The target was an alpha/beta hydrolase family protein from Nonomuraea fuscirosea.

Target sequence: MRSLTAVSVPHLGAFAEALRTDPVQQEASTYMDVFRQPAPGPENMMLASGPPKLPGVDPAKCAEYFRRLSRPGALTGVLNWYRANDFEGYEQRVAVPTLFIASTKDPMVAPSGVRATKNRVTGPYRLENLDGLGHFIPEEAPDLTSRLLLRHLASVPS

Starting minibinder sequence: SKIRMAVPFVNEDKELLFAVLVGDKVVVYRPDGEKVATDDDDDDLFTLSALTGSYLVAVDDDD

Predicted complex (target, then binder):
Amino acid sequence: MRSLTAVSVPHLGAFAEALRTDPVQQEASTYMDVFRQPAPGPENMMLASGPPKLPGVDPAKCAEYFRRLSRPGALTGVLNWYRANDFEGYEQRVAVPTLFIASTKDPMVAPSGVRATKNRVTGPYRLENLDGLGHFIPEEAPDLTSRLLLRHLASVPS
Amino acid sequence: SKIRMAVPFVNEDKELLFAVLVGDKVVVYRPDGEKVATDDDDDDLFTLSALTGSYLVAVDDDD
């Protein structure tokens, strides 16, 4: 792994710290309590709800995401990541060149987790904290996301 | 170097790792970029992450 780009989601250690200490992150993360419930309850509820309305994401793309998640085992695979992840022990720092693309209006990520991510990178680090975007940054600003990624890749030594 | 989707996770020893789908295999990296494992596919894990673009890594394509 030569470099890392995190989009929307902070370093998981910084996120875990925000989840423990920041009421904004705690409120934003209450949905995880539902995702952590035993299979198949959450899966059946989410499939019965139909395609999600993802802010900034075209409804046709939301329907495609739902179709993929409706495949046997797909949604359980995703939810098992939340079930297995207690957000404990994420102390290790990232040593490769790292770009973090964040959004100031992301309803899922508190500003404290965004600010704390720099403390979890020992290699070259850049934060691009985009004003006025939501959680789905590549969908909301595809051209800007691509430019930032390509600039980051060009800056990584061969 | 190729751009790949990555899923961060913590193993049973409380180590932060990055799972990367490379063809039909899962390649696991440390935060220092060192490759530490290769396993058979678990591409259902990557379905939502791959679609949302949460983490992107630049990796060499060597098997």

All structures and binding outcomes described here were predicted by computation, and none was measured in an assay.

## Variant 1

The prediction for M5F/L48V was essentially unchanged binding, so the starting design remained the parent sequence. Neither side chain at binder position 5 engaged the target steadily. In the binder's helix, Val48 kept leucine's contact with target Val78 and added Trp81, suggesting that a smaller aliphatic group was tolerated.

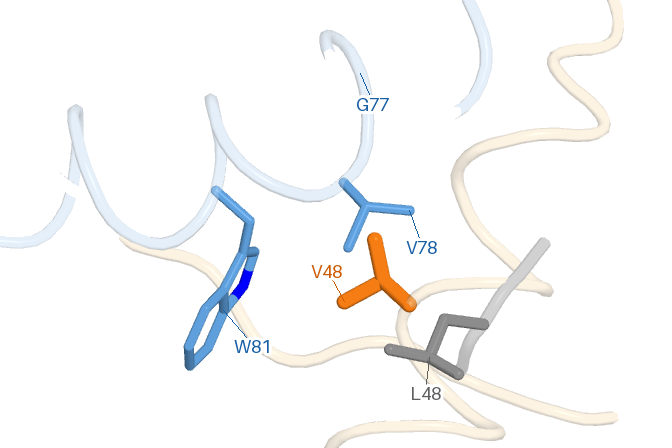
L48V beside target Val78 and Trp81, with the old side chain gray, the new one orange and target residues blue. Dashes in these pictures mark polar contacts in a single prediction; the text goes by what most predictions agree on, which may be fewer bonds.

## Variant 2

With F18M/P31A, the binder's predicted affinity fell, and no reliable complex emerged. In the parent sequence, Phe18 lay against target Met1 and Leu4, while Pro31 met target Val94 and formed a backbone hydrogen bond with Ala95. Losing either the aromatic face or proline's loop constraint could have been responsible.

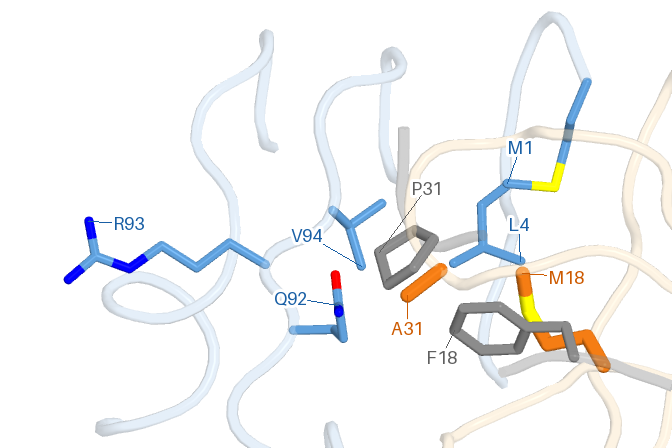
F18M/P31A near target Met1, Leu4 and Val94.

## Variant 3

Relative to the parent sequence, I3L/L51F/L56Y strengthened the modelled association and was carried forward. Binder Leu3 still met target Leu153. Where binder Leu51 had touched target Tyr65, phenylalanine reached Phe35, Met46, Leu69, Val78 and Tyr82, plausibly filling a hydrophobic recess.

Binder position 56 left target Thr5 and Leu149 for Leu4, Ala6 and Val9, and hydrogen-bonded to the backbone of Val9 and Pro10. Binder Tyr55 had occupied that site, so the strand apparently slipped by one residue. No single edit could be credited.

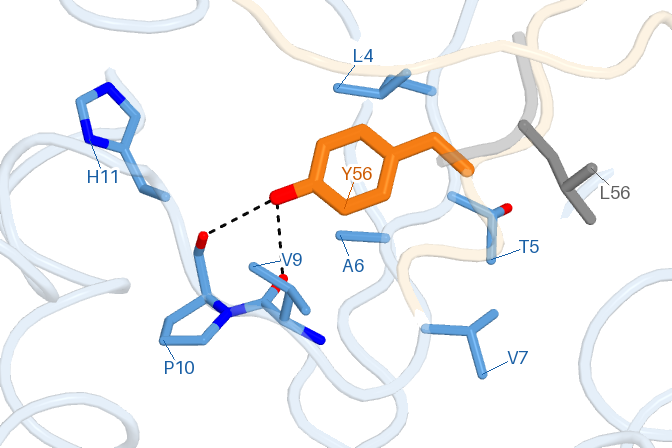
L56Y beside target Leu4, Ala6, Val9 and Pro10.

## Variant 4

For the F18L/G33W variant, computed affinity declined sharply, and the binder could not be placed with confidence. Its Phe18 had covered target Met1, Leu4 and Val94, and its Gly33 had paired backbones with target Met1. Leucine may have underfilled the patch, or tryptophan may have crowded the loop.

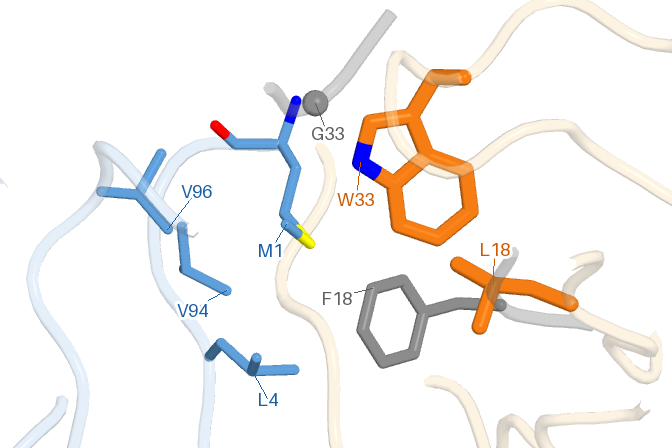
F18L/G33W near target Met1, Leu4 and Val94.

## Variant 5

The call for L16K/A50P was much weaker predicted binding, with no dependable structure. Binder Leu16 had rested against target His11, Leu12 and Gln92, and binder Ala50 against target Tyr65. Lysine brought charge to a packing position and proline removed a helical backbone hydrogen-bond donor, either of which could have been costly.

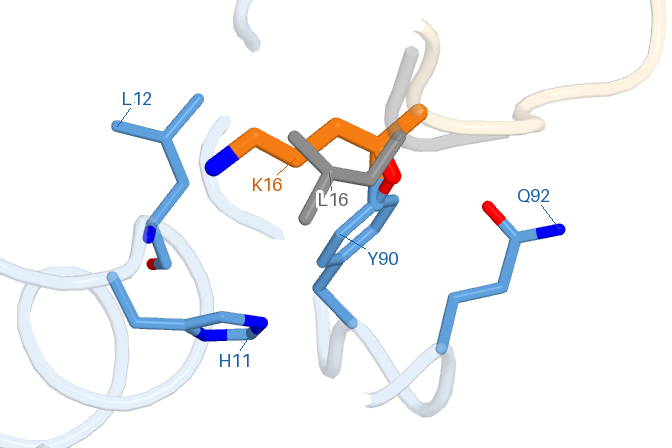
L16K among target His11, Leu12 and Gln92.

## Variant 6

When the binder carried F51L/V57P/V59A, its expected affinity fell steeply and its placement became uncertain. Leucine removed the ring that had reached the hydrophobic cluster around target Leu69. Binder Val57 had paired backbones with target Thr5, and binder Val59 with target Arg2 and Ser3. Proline and alanine, both poorer strand formers than valine, may have undermined that pairing.

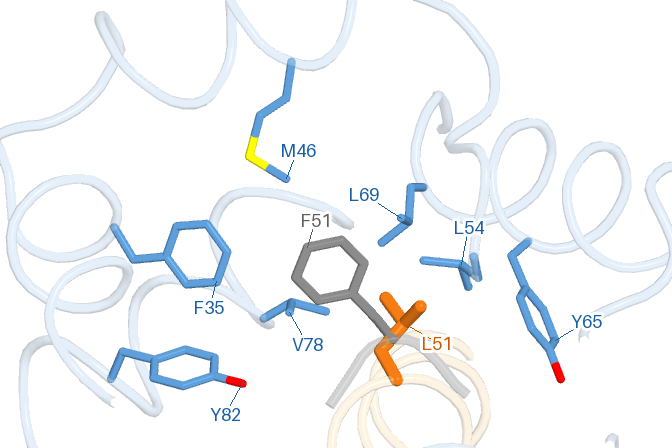
F51L amid target Phe35, Met46, Leu69, Val78 and Tyr82.

## Variant 7

Compared with the parent sequence, L3I/Y55I greatly weakened the predicted association. Binder Ile3 retained target Leu153 and added Leu149. Binder Tyr55 had paired with target Val7 and contacted Phe136 and Pro138, whereas isoleucine met Leu4 and Ala6. The strand appeared to slide back, and binder Phe51 lost target Phe35 and Met46, suggesting effects beyond the edited sites.

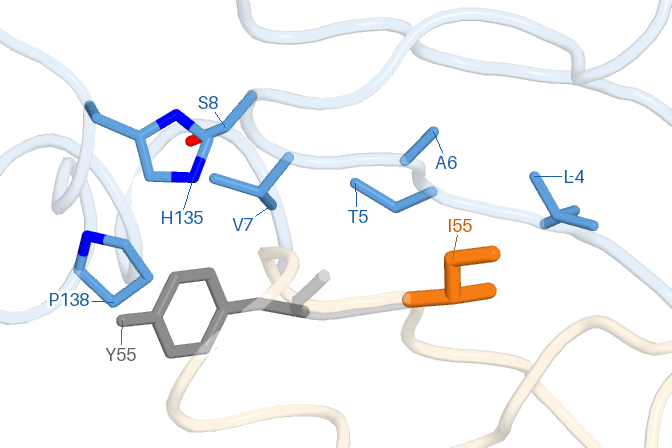
Y55I near target Leu4, Ala6, Val7 and Pro138.

## Variant 8

For the S1M/V20A variant, modelled affinity improved greatly, making it the parent sequence. Binder Ser1 had hydrogen-bonded to target Arg2; methionine instead lay against Arg2, Leu153 and Val156. Binder position 20 had no persistent contact before or after, so added nonpolar burial at the terminus was the likelier cause, though it was not isolated.

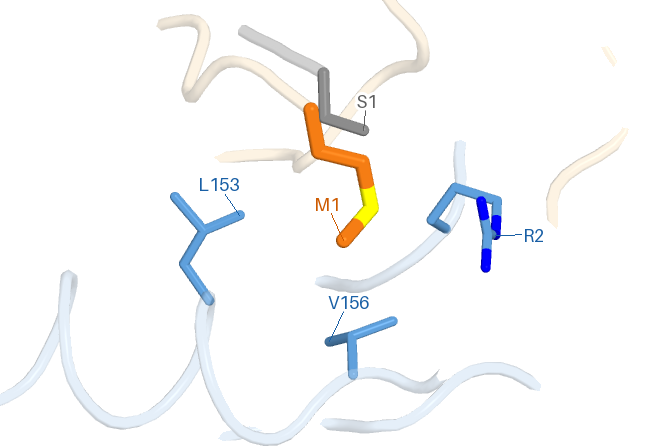
S1M beside target Arg2, Leu153 and Val156.

## Variant 9

The prediction for D32E/F46V/Y56H was far weaker binding, without a well-defined complex. Binder Asp32 had only grazed target Ala95 and Val96, while binder Phe46 had leaned on target Arg68. In this parent sequence, Tyr56 paired with target Thr5 and contacted Val7 and Leu149. The smaller valine and more polar histidine may have packed less well.

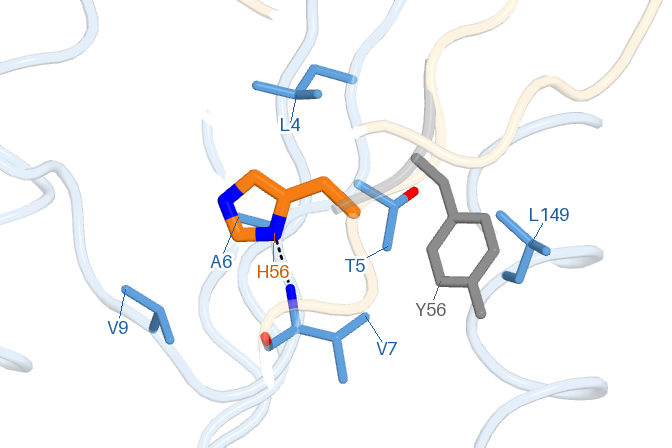
Y56H near target Thr5, Val7 and Leu149.

## Variant 10

With M1E/A58R, computed affinity dropped sharply, and no trustworthy arrangement was found. Glutamate put charge where binder Met1 had covered target Leu153 and Val156. Binder Ala58 had paired backbones with target Arg2 and Ser3, where arginine might have caused crowding or repulsion.

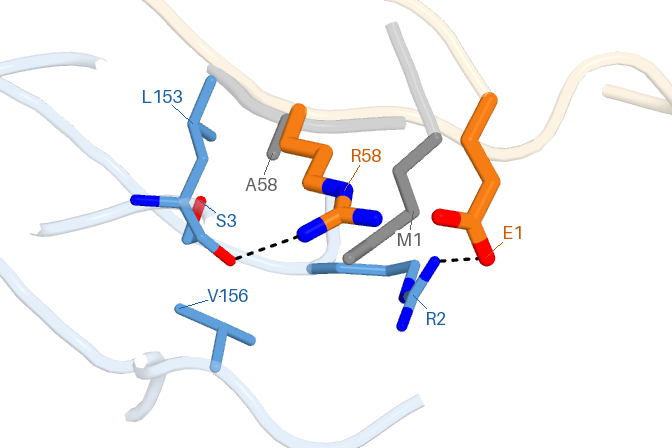
M1E/A58R near target Arg2, Ser3, Leu153 and Val156.

## Variant 11

Against the parent sequence, P8A/T52V weakened the modelled association. Binder Ala8 preserved proline's contact with target Leu12 and its backbone hydrogen bond to Trp81. Binder Val52 kept target Trp81 and added Tyr82. These local contacts did not explain the decline, although binder Tyr55 also lost its hold on target Val9.

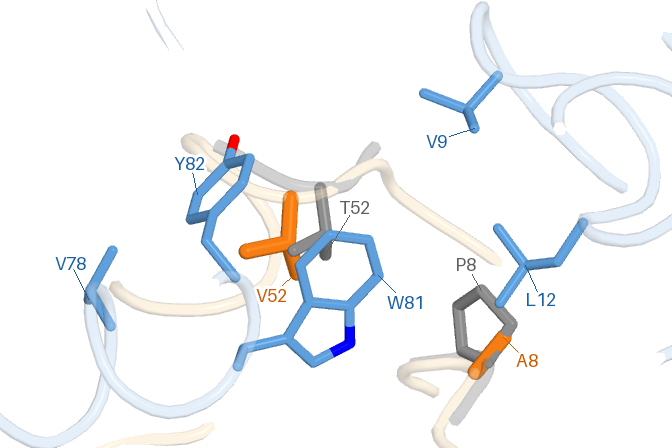
P8A/T52V beside target Leu12, Trp81 and Tyr82.

## Variant 12

For the P8A/P31M variant, predicted affinity declined steeply. Binder Ala8 again kept proline's contacts. Binder Met31, however, met target Gln92, giving up the packing on Val94 and the backbone bond to Ala95. Binder Lys14 and Leu16 also lost contacts, consistent with Pro31 helping to seat this region.

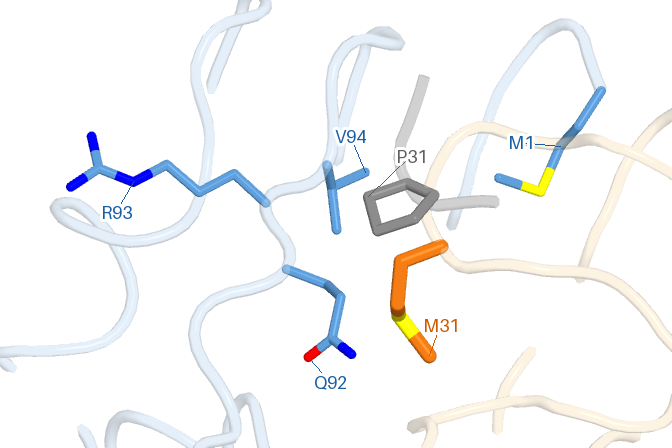
P31M near target Gln92 and Val94.

## Variant 13

The computed call for F51L/Y56D was much weaker binding, with the binder's position unresolved. Its Phe51 had contacted target Leu69 and Val78, and its Tyr56 target Val7 and Leu149. Both rings were lost, and aspartate's charge probably suited those nonpolar neighbours poorly.

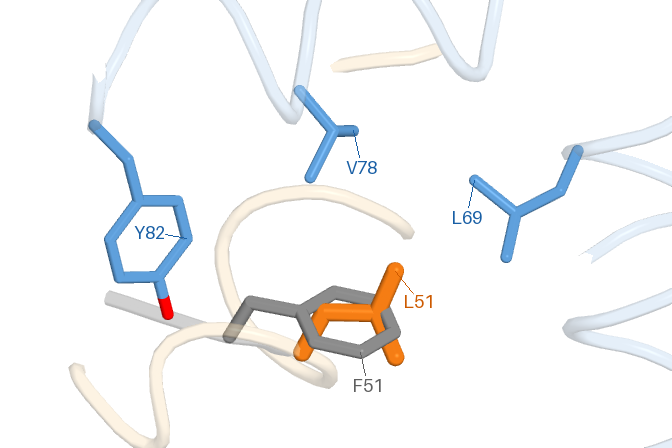
F51L beside target Leu69, Val78 and Tyr82.

## Variant 14

When the binder carried F18Y/L48F, its expected affinity fell. Binder Tyr18 kept target Met1 and Leu4 but lost Val94. Binder Phe48 retained target Val78 and exchanged Trp81 for Leu69. Its bulk may have displaced binder Phe51, which lost target Val78 and a backbone hydrogen bond to Tyr82.

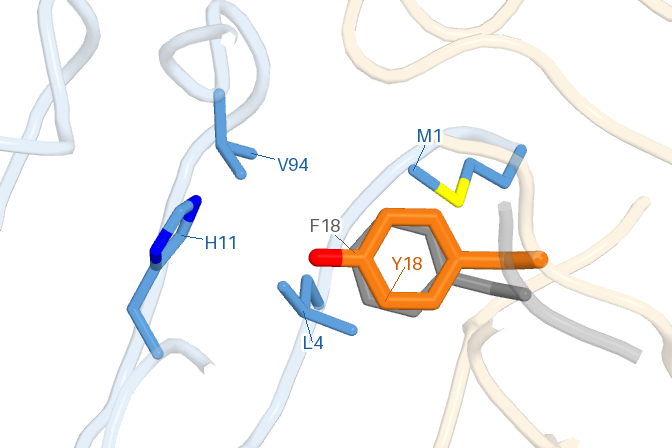
F18Y among target Met1, Leu4 and Val94.

## Variant 15

Relative to the parent sequence, S49A/S54R strengthened the predicted association, and both edits were kept. Binder position 49 made no lasting contact in either form. Binder Ser54 had only brushed target Val7 and Pro138, whereas arginine reached from the loop to form a salt bridge with Glu139 and a hydrogen bond with Tyr65. These plausibly drove the gain, though alanine might also have steadied the helix.

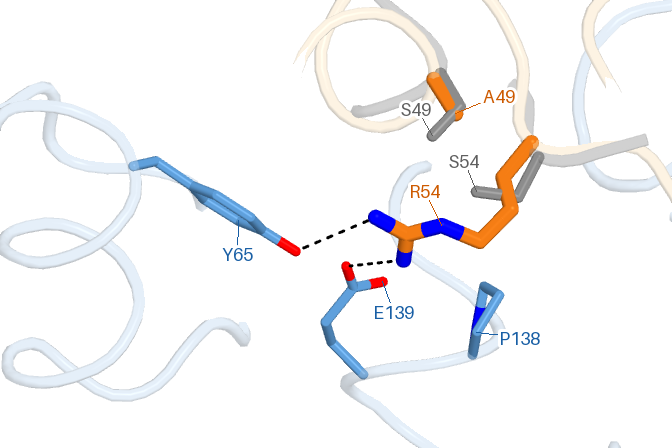
S49A/S54R with target Tyr65, Pro138 and Glu139.

## Variant 16

For the L16M/D44E variant, modelled affinity declined. Binder Met16 kept target His11 and Gln92 but traded Leu12 for Tyr90. Binder Asp44 had formed salt bridges with target Arg68 and Arg71, while glutamate merely skimmed Gly77. Because the charge was unchanged, side-chain length appeared to matter for those bridges.

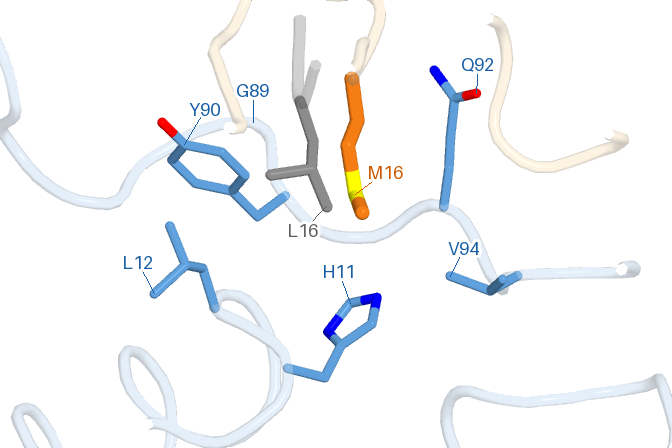
L16M near target His11, Leu12, Tyr90 and Gln92.

## Variant 17

The prediction for F18Y/Y29F was weaker binding. Binder position 29 contacted target Met1 with or without its hydroxyl. Binder Tyr18 again lost target Val94, suggesting that a hydroxyl fitted this nonpolar patch poorly, although F18Y was never tried alone.

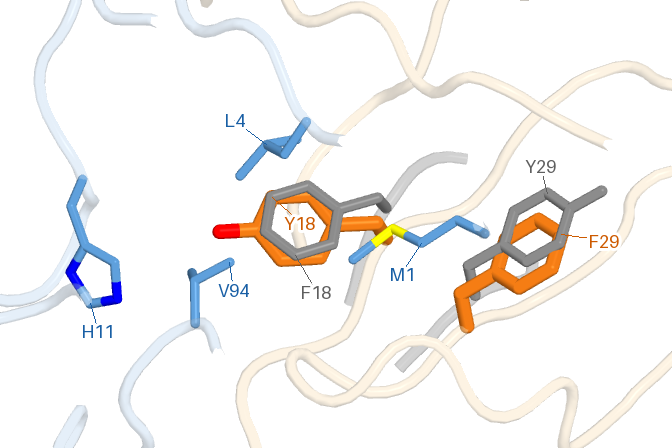
F18Y/Y29F beside target Met1, Leu4 and Val94.

## The resulting design

Variant 15 was the best overall, carrying S1M/I3L/V20A/S49A/L51F/S54R/L56Y. It was predicted to bind far better than the starting design, with a confidently modelled interface.

Final sequence: MKLRMAVPFVNEDKELLFAALVGDKVVVYRPDGEKVATDDDDDDLFTLAAFTGRYYVAVDDDD

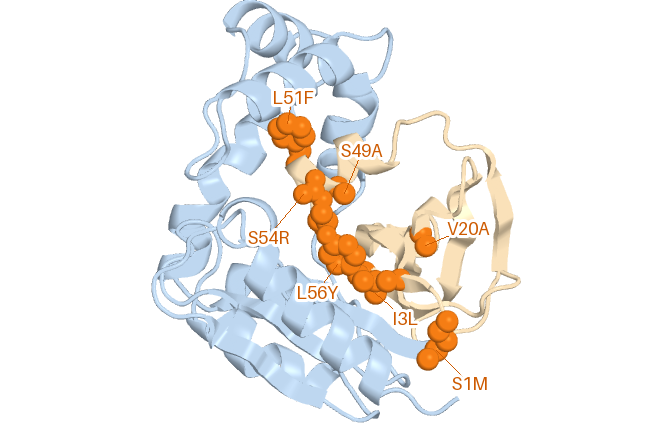
The final complex, with the target pale blue, the binder pale orange and side chains that differ from the start as orange spheres.

## What the target favored

The predictions favored a binder strand paired with the target's N-terminal backbone, with Tyr56 opposite target Thr5, a small Ala58 opposite target Arg2 and Ser3, and Tyr55 beside target Val9. Hydrophobic packing flanked this pairing: binder Met1 against target Leu153 and Val156, binder Leu16 against target Leu12, and binder Phe18 and Pro31 against target Val94. On the binder's helix, aromatic Phe51 and an aliphatic residue at 48 suited the surface around target Val78. Charge was favored where it found a partner, with binder Asp44 bridging target Arg68 and Arg71, and binder Arg54 reaching target Glu139.

Because edits always came in groups, the cautions remained inferences. The predictions disfavored binders with charge at packing positions 1, 16 or 56, new prolines in the helix or pairing strand, or extra bulk at 33, 48 or 58. They also disfavored those that lost the rings at 31, 51 or 55, lengthened Asp44, or replaced Phe18, even with tyrosine.